# Mutations at the interface of a nanobody and an NTF2 fold immunity protein

An arginine on a target loop, paired with an aspartate of the binder, marked the modelled binding site on the NTF2 fold immunity protein from Acinetobacter. The binder was a 121-residue nanobody (VHH). All structures and outcomes were computed by structure prediction, and nothing was measured in a laboratory.

Target sequence: MSSPESVLESFINEMKVYEIKWGELMQKDLDAIFSDLNCEKRLAEIIYIQNKYLSKKALSLDQARRVNLSFRTPPEYDQRITDENILNSRTVEIFTAVNDDSECRKFTLTLENEGWKIDKMSTNISNWKNSRQLF

Starting nanobody: QVQLQESGGGLVQAGGSLRLSCAASGTIFIILRSGWYRQAPGKEREFVAAIYGDGSTNYADSVKGRFTISRDNAKNTVYLQMNSLKPEDTAVYYCAVVVLDSEGQPERPYWGQGTQVTVSS

In silico complex, binder last:
């Protein structure tokens, strides 16, 4: 069974690859990224990634909220793990940050029958006092 | 429907400055990204700068350090401060805005009409 850290690193890497691909197209040809074909491709790719890594609870959220995660340049998911907090035997919080920015995220992972899954993701605006949950 | 009104273009000497504005109006759910592109005669449209809903910014290499994108959320207006202008900055500058639809999906971009910037040597 993969560790919660390994699961999160895999999710982050797949999301980063997704963001780089579509971010490059957005700079090159903004209209093309929003063609019907490319909208369908982007949606299918992010759903495929999320189905692999997200918990059943996270997957049950409104699709519009869950799939409206921005894609930008530089990628939001260019994150490294900085700390973790074991809450209990089946729940872990893992903290991430960009290399040279103050952008921070908190991921909550929960243990399901198939292994560790990502249950929540929040961004830190100011020292976690005003964090925003994204899913 | 979103309407974009660009302003601030004109003729300027090399080394000078201009500030472009792009005011967004109409039915706006959430602005995900505001940006500037430019197109010189006979060339492809190229990216200049963008600002995202979270305030992060990105610039083309050719304008880094000279151009600054900023936003006034109360006015739904994005600005491009262009300093140290060069003749190669001569182009029509287009504002482009990406909004989320009512289902939270990014819509096709809305484009302004373009504003001419001419930098004379």
């Amino acid at each position: 069974m993969s560790s919660p850290e390994s699961v999160l690193e895999s999710f982050i890497n797949e999301m980063k690859v997704y963001e780089i691909k579509w971010g490059e197209l957005m700079q090159k040809d903004l209209d093309a990224i929003f063609s019907d074909l490319n909208c369908e491709k982007r949606l299918a790719e992010i759903i495929y990634i999320q189905n692999k890594y997200l918990s059943k609870k996270a997957l049950s959220l409104d699709q519009a909220r869950r799939v409206n995660l921005s894609f930008r340049t530089p990628p939001e998911y260019d994150q490294r793990i900085t700390d973790e907090n074991i809450l209990n035997s089946r729940t872990v919080e893992i903290f991430t940050a960009v290399n040279d920015d103050s952008e921070c995220r908190k991921f909550t992972l929960t243990l399901e029958n198939e292994g560790w899954k990502i249950d929540k993701m929040s961004t830190n605006i100011s020292n976690w006092k005003n964090s925003r949950q994204l899913f | 429907q979103v309407q974009l009104q660009e302003s601030g273009g004109g003729l300027v000497q090399a080394g000078g400055s201009l500030r472009l504005s792009c005011a967004a109006s109409g039915t706006i759910f959430i602005i995900l990204r505001s940006g500037w592109y430019r197109q010189a005669p006979g060339k492809e449209r190229e990216f200049v700068a963008a600002i995202y809903g979270d305030g992060s910014t990105n610039y083309a290499d050719s304008v880094k350090g000279r151009f600054t994108i900023s936003r006034d959320n109360a006015k739904n207006t994005v600005y491009l401060q262009m300093n140290s202008l060069k003749p190669e900055d001569t182009a029509v500058y287009y504002c482009a805005v990406v909004v989320l639809d009512s289902e939270g999906q990014p819509e096709r971009p809305y484009w302004g009409q373009g504003t001419q910037v001419t930098v004379s040597s």

Numbering runs sequentially along each chain and follows no antibody scheme. At the start, the arginine, target R72, met Y52 and D54 of the binder's CDR2 loop. Target helical residues M26, Q27, L30, D31 and F34 were covered mainly by CDR1, CDR3 and the framework. Each trial was built on, and compared with, the best design so far, called the parent.

## 1. Y52R

The binder received Y52R, and the predicted outcome was a large decline in binding. In CDR2, Y52 had rested against target M26 and R72 and hydrogen-bonded to the backbone of target T73. The variant could not be placed reliably, so its contacts were unknown. Replacing an aromatic ring with a positive charge beside target R72 was a plausible cause.

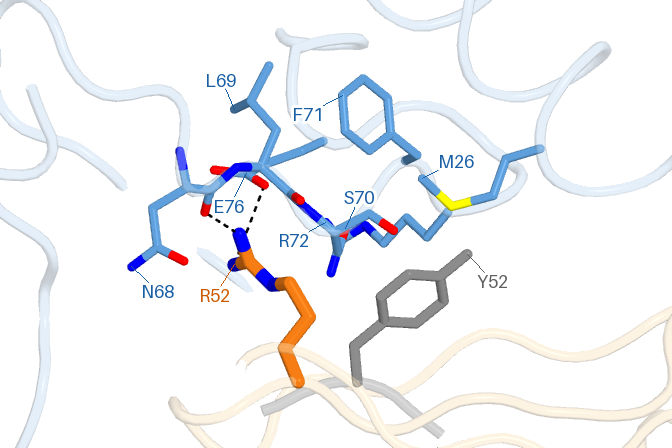
Y52R near target M26, R72 and E76, with the old side chain gray, the new one orange and target residues blue. Here and below, any dashes link polar atoms that lie close in one sampled model; the description keeps to bonds found in a majority of the models.

## 2. V98F

When V98F was made, predicted binding went down sharply. V98 in CDR3 had packed against target F34, and the variant had no dependable binding geometry. Both side chains are hydrophobic, which suggested that the ring was too bulky for the space.

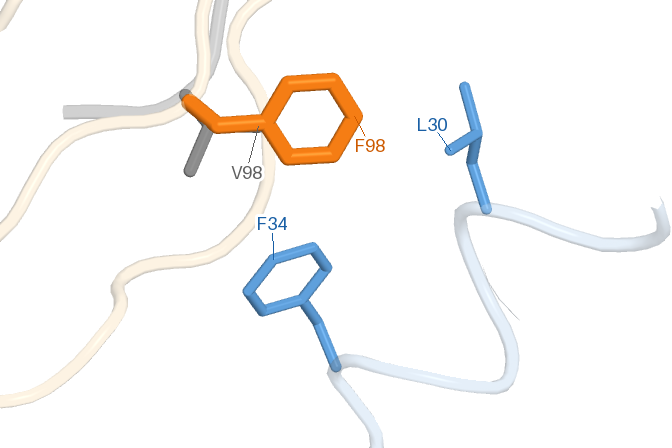
V98F beside target L30 and F34.

## 3. L100R

L100R was predicted to raise affinity and was carried forward. L100 in CDR3 had made no consistent target contact, whereas arginine hydrogen-bonded to target N68. A longer, polar side chain may have suited this polar part of the target loop better.

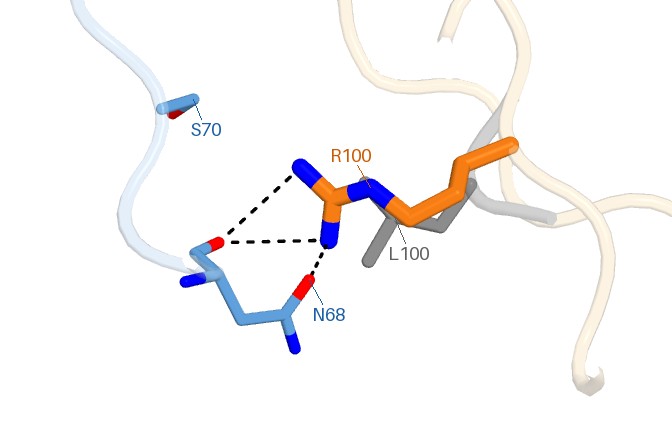
L100R with target N68 and S70.

## 4. N58R

Compared with the parent, the binder carrying N58R showed a large loss of predicted affinity. N58 in CDR2 had lain against target T73, and no reliable complex emerged after the mutation. Arginine's length or charge may have been hard to accommodate there.

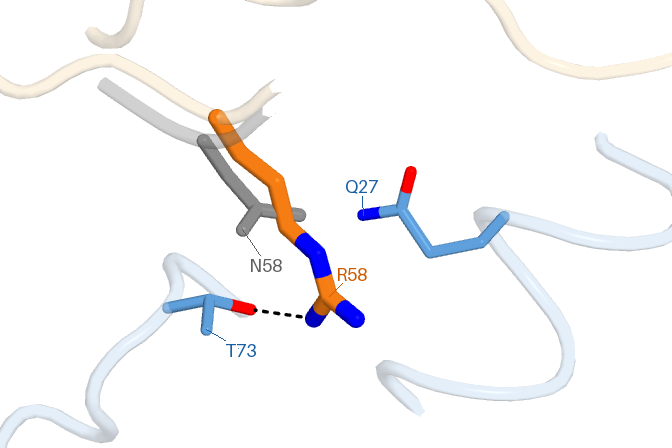
N58R near target Q27 and T73.

## 5. Y52N

In the model, the Y52N variant seemed to bind less strongly than the parent. Asparagine kept both the contact with target R72 and the hydrogen bond to the target T73 backbone, and binder S56 gained contact with target P74. These contacts did not explain the decline, although a small amide may cover an arginine less well than a ring does.

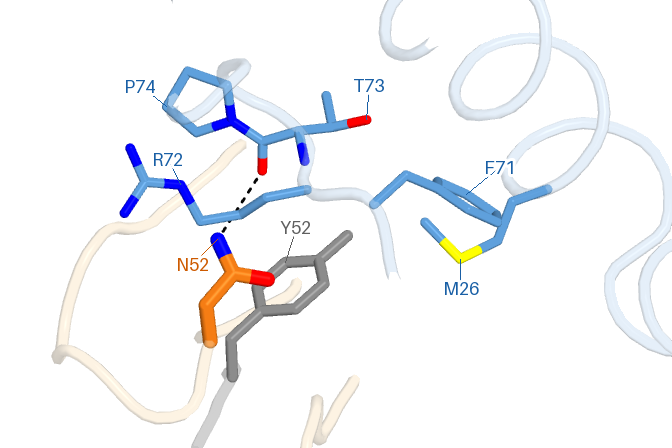
Y52N with target R72, T73 and P74.

## 6. Y52T

Y52T was introduced, and the computed result was a decline in binding. Threonine touched target S70 in place of R72 and lost the hydrogen bond to the target T73 backbone. Binder W111 also stopped packing against target D31. The short side chain probably could not reach tyrosine's partners.

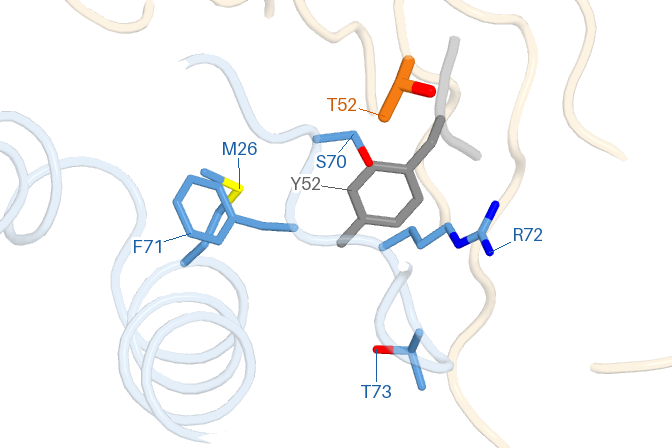
Y52T with target S70, R72 and T73.

## 7. R100S

With R100S in the binder, predicted binding went down. The hydrogen bond to target N68 disappeared, and serine, like the original leucine, found no lasting contact. Polarity without reach appeared insufficient at this position.

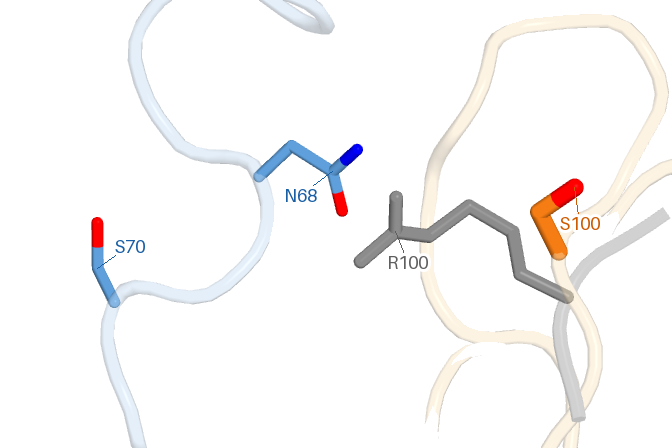
R100S near target N68 and S70.

## 8. V98W

V98W was predicted to lower affinity greatly. It replaced the valine lying against target F34, and the variant could not be positioned with confidence. Together with V98F, this suggested that the position had room for a compact side chain but not an aromatic one.

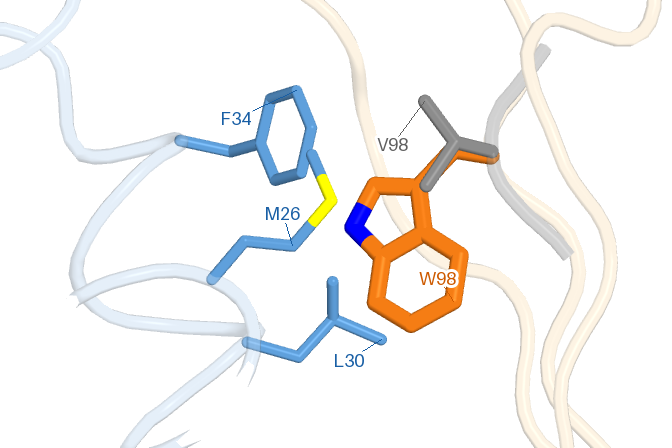
V98W laid onto the earlier design's pose, with target M26, L30 and F34.

## 9. R33W

Relative to the parent, the binder carrying R33W showed a gain in predicted affinity. R33 in CDR1 had contacted target M26, and tryptophan kept that contact while adding target L30 and L69. Its broad ring probably suited this hydrophobic patch, where helix and loop residues met, better than a charged side chain. R33W/L100R became the parent.

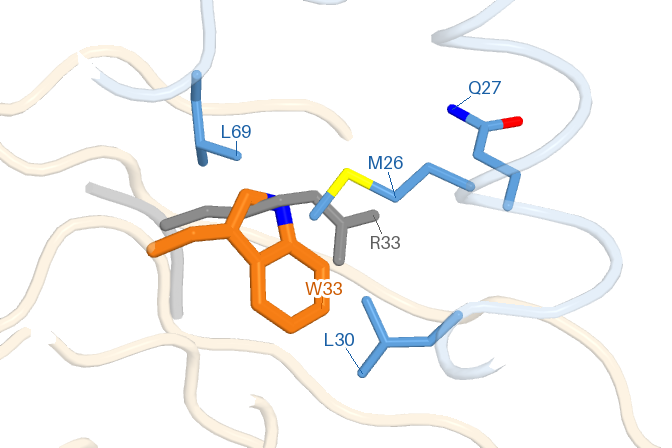
R33W among target M26, Q27, L30 and L69.

## 10. T57I

The T57I variant appeared, by prediction, to bind about as strongly as the parent and was not kept. T57 in CDR2 had only grazed target P74, and isoleucine was similarly marginal against target T73 and P74. Elsewhere, binder Y52 reached target L69, binder S56 packed against target R72, and binder R100 hydrogen-bonded to the target R66 backbone. These additions brought no evident net benefit.

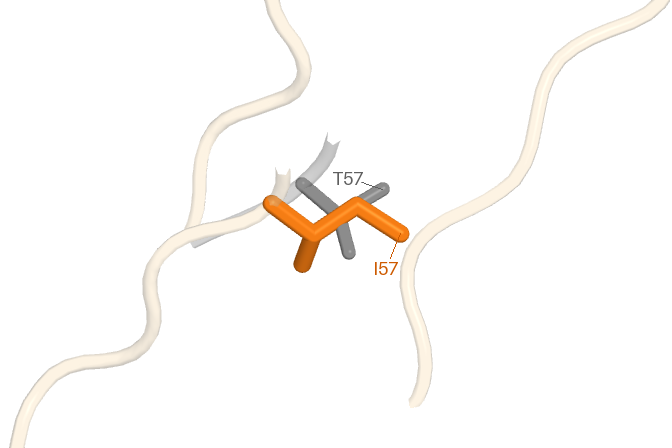
T57I, with no target residue close enough to be drawn.

## 11. W33V

The mutation W33V was made, and the modelled outcome was a steep decline in binding. Valine only brushed target M26 and lost target L30 and L69. The hydrogen bonds from binder Y52 to target T73 and from binder S56 to target R72 also disappeared, as did the contact of binder Y37 with target Q27. Binder D54 now lay near the like-charged target E103. The large ring at position 33 thus seemed to support the surrounding interface as well as its own patch.

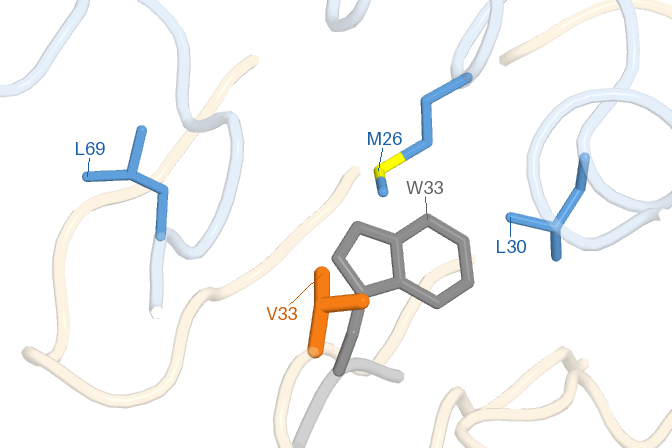
W33V with target M26, L30 and L69.

## 12. D54E/N58Q

When D54E/N58Q was introduced, predicted binding fell substantially. Binder D54 had formed a salt bridge with target R72, whereas E54 only skimmed target S70. Binder Q58 hydrogen-bonded to target T73, against which N58 had packed. Binder Y52 gained contacts with target S70 and F71, and binder V98 with target L30, but binder Y52 and S56 lost their hydrogen bonds to target T73 and R72, respectively. Disrupted pairing around target R72 was a likely cause, although neither mutation was tested alone.

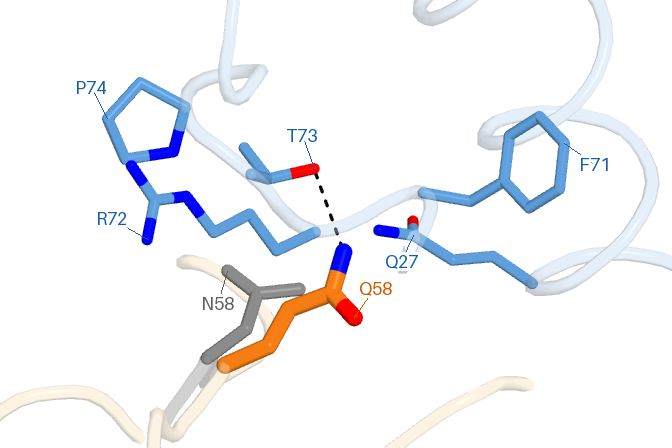
N58Q near target Q27, R72 and T73.

## 13. W33F/S56E

W33F/S56E was predicted to lower affinity markedly. Binder F33 retained target M26 and L30 but did not reach L69. In CDR2, E56 replaced serine's hydrogen bond to target R72 with packing and brought a negative charge near target E103. Binder Y52 gained packing against target T73. The smaller ring, charge repulsion or both could have accounted for the loss.

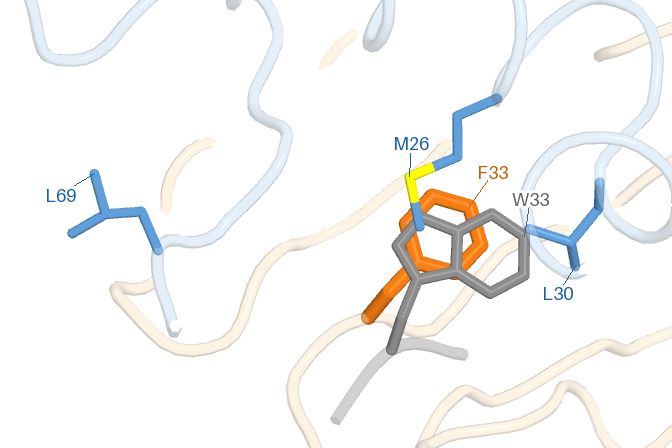
W33F with target M26, L30 and L69.

## 14. R100H

Compared with the parent, the binder carrying R100H showed essentially no change in predicted affinity, and R100 was retained. Histidine made only glancing contact with target N68, while binder E107 gained a salt bridge with target R42. Either that bridge compensated, or arginine's hydrogen bond to target N68 was dispensable in this parent.

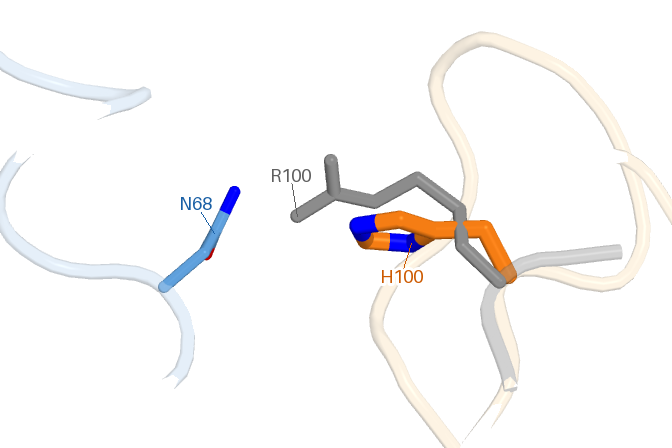
R100H beside target N68.

## 15. S56V/R108Y

In the model, the S56V/R108Y variant seemed to bind more strongly than the parent, and both mutations were carried forward. Binder V56 exchanged serine's hydrogen bond to target R72 for packing against target R72 and P74. Position 108 in CDR3 had no consistent target contact before or after. Binder I30 and L32 also gained packing against target V67, and binder Y52 against target T73. Nonpolar contact at position 56 offered one explanation, but an indirect effect of R108Y could not be excluded.

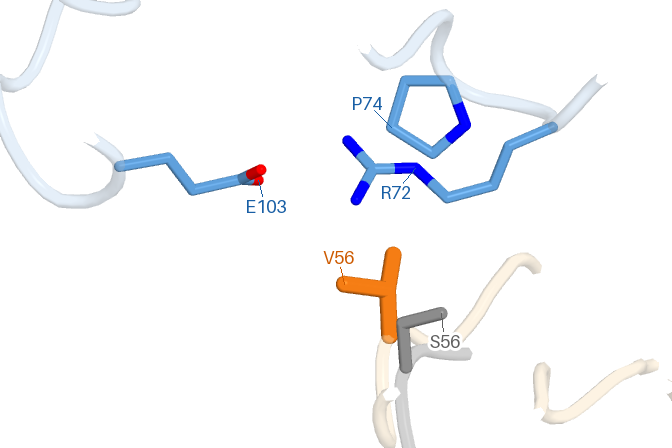
S56V with target R72, P74 and E103.

## 16. Y52W/N58E

The binder received Y52W/N58E, and the predicted outcome was a decline in binding. Binder W52 spread across target M26, L69, S70, F71 and R72 but lost tyrosine's packing and backbone hydrogen bond at target T73. Binder E58 kept asparagine's contact with target T73, hydrogen-bonded to its backbone and also touched target R72. The nanobody shifted, separating binder I30 from target V67 and binder L32 from target V67 and N68. Those CDR1 losses may have outweighed the local gains, though neither mutation could be singled out.

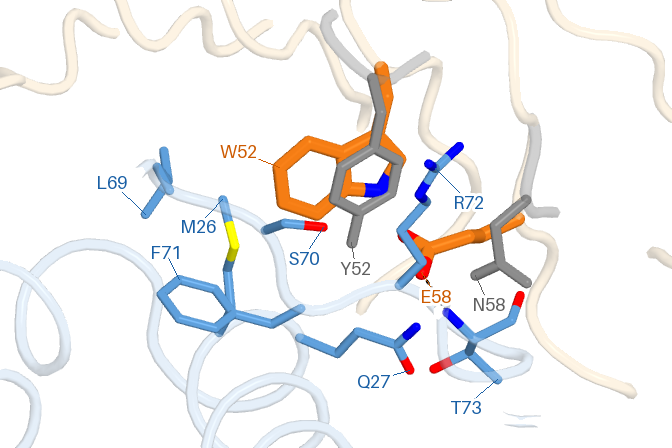
Y52W/N58E with target M26, L69, S70, F71, R72 and T73.

## The resulting design

The best design, from trial 15, carried R33W/S56V/L100R/R108Y. It was predicted to bind far better than the starting nanobody, and its interface was modelled with confidence.

Final nanobody: QVQLQESGGGLVQAGGSLRLSCAASGTIFIILWSGWYRQAPGKEREFVAAIYGDGVTNYADSVKGRFTISRDNAKNTVYLQMNSLKPEDTAVYYCAVVVRDSEGQPEYPYWGQGTQVTVSS

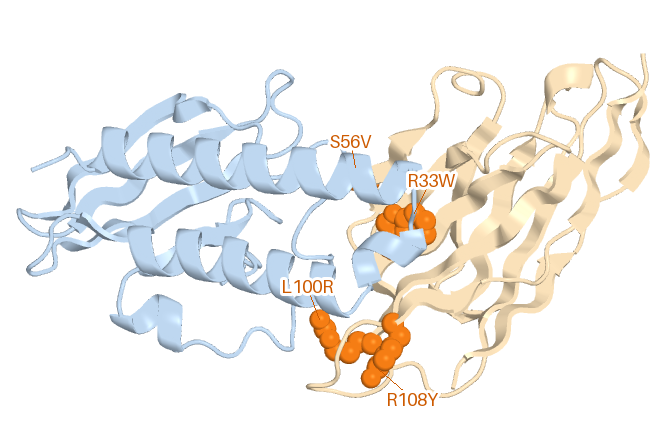
The whole final complex, with the target pale blue, the binder pale orange and side chains that differ from the start as orange spheres.

## What the predictions favored

On the target's helical surface, the predictions favored hydrophobic side chains matched to the available space: tryptophan at binder position 33 across target M26, L30 and L69, and a compact valine at 98 against target F34. Binder Y37, F47, P109 and W111 completed this face but were not varied.

Along the target loop, they favored tyrosine at binder position 52, lying against target R72 and hydrogen-bonding to the T73 backbone. Beside it, the best design had aspartate at 54 for the salt bridge, valine at 56 against target R72 and P74, and a small asparagine at 58. The evidence for 54 and 56 came only from paired mutations. Binder position 100 appeared to prefer a sizeable polar residue, arginine or histidine. A specific hydrogen bond there seemed unnecessary, since in the final design R100 no longer bonded to target N68 and lay near the like-charged target R66.

The predictions argued against aromatic bulk at binder position 98, a small side chain at 33, arginine at 58 and every tested replacement of Y52. Less certainly, they also disfavored lengthening binder D54 or placing a negative charge at 56, near target E103.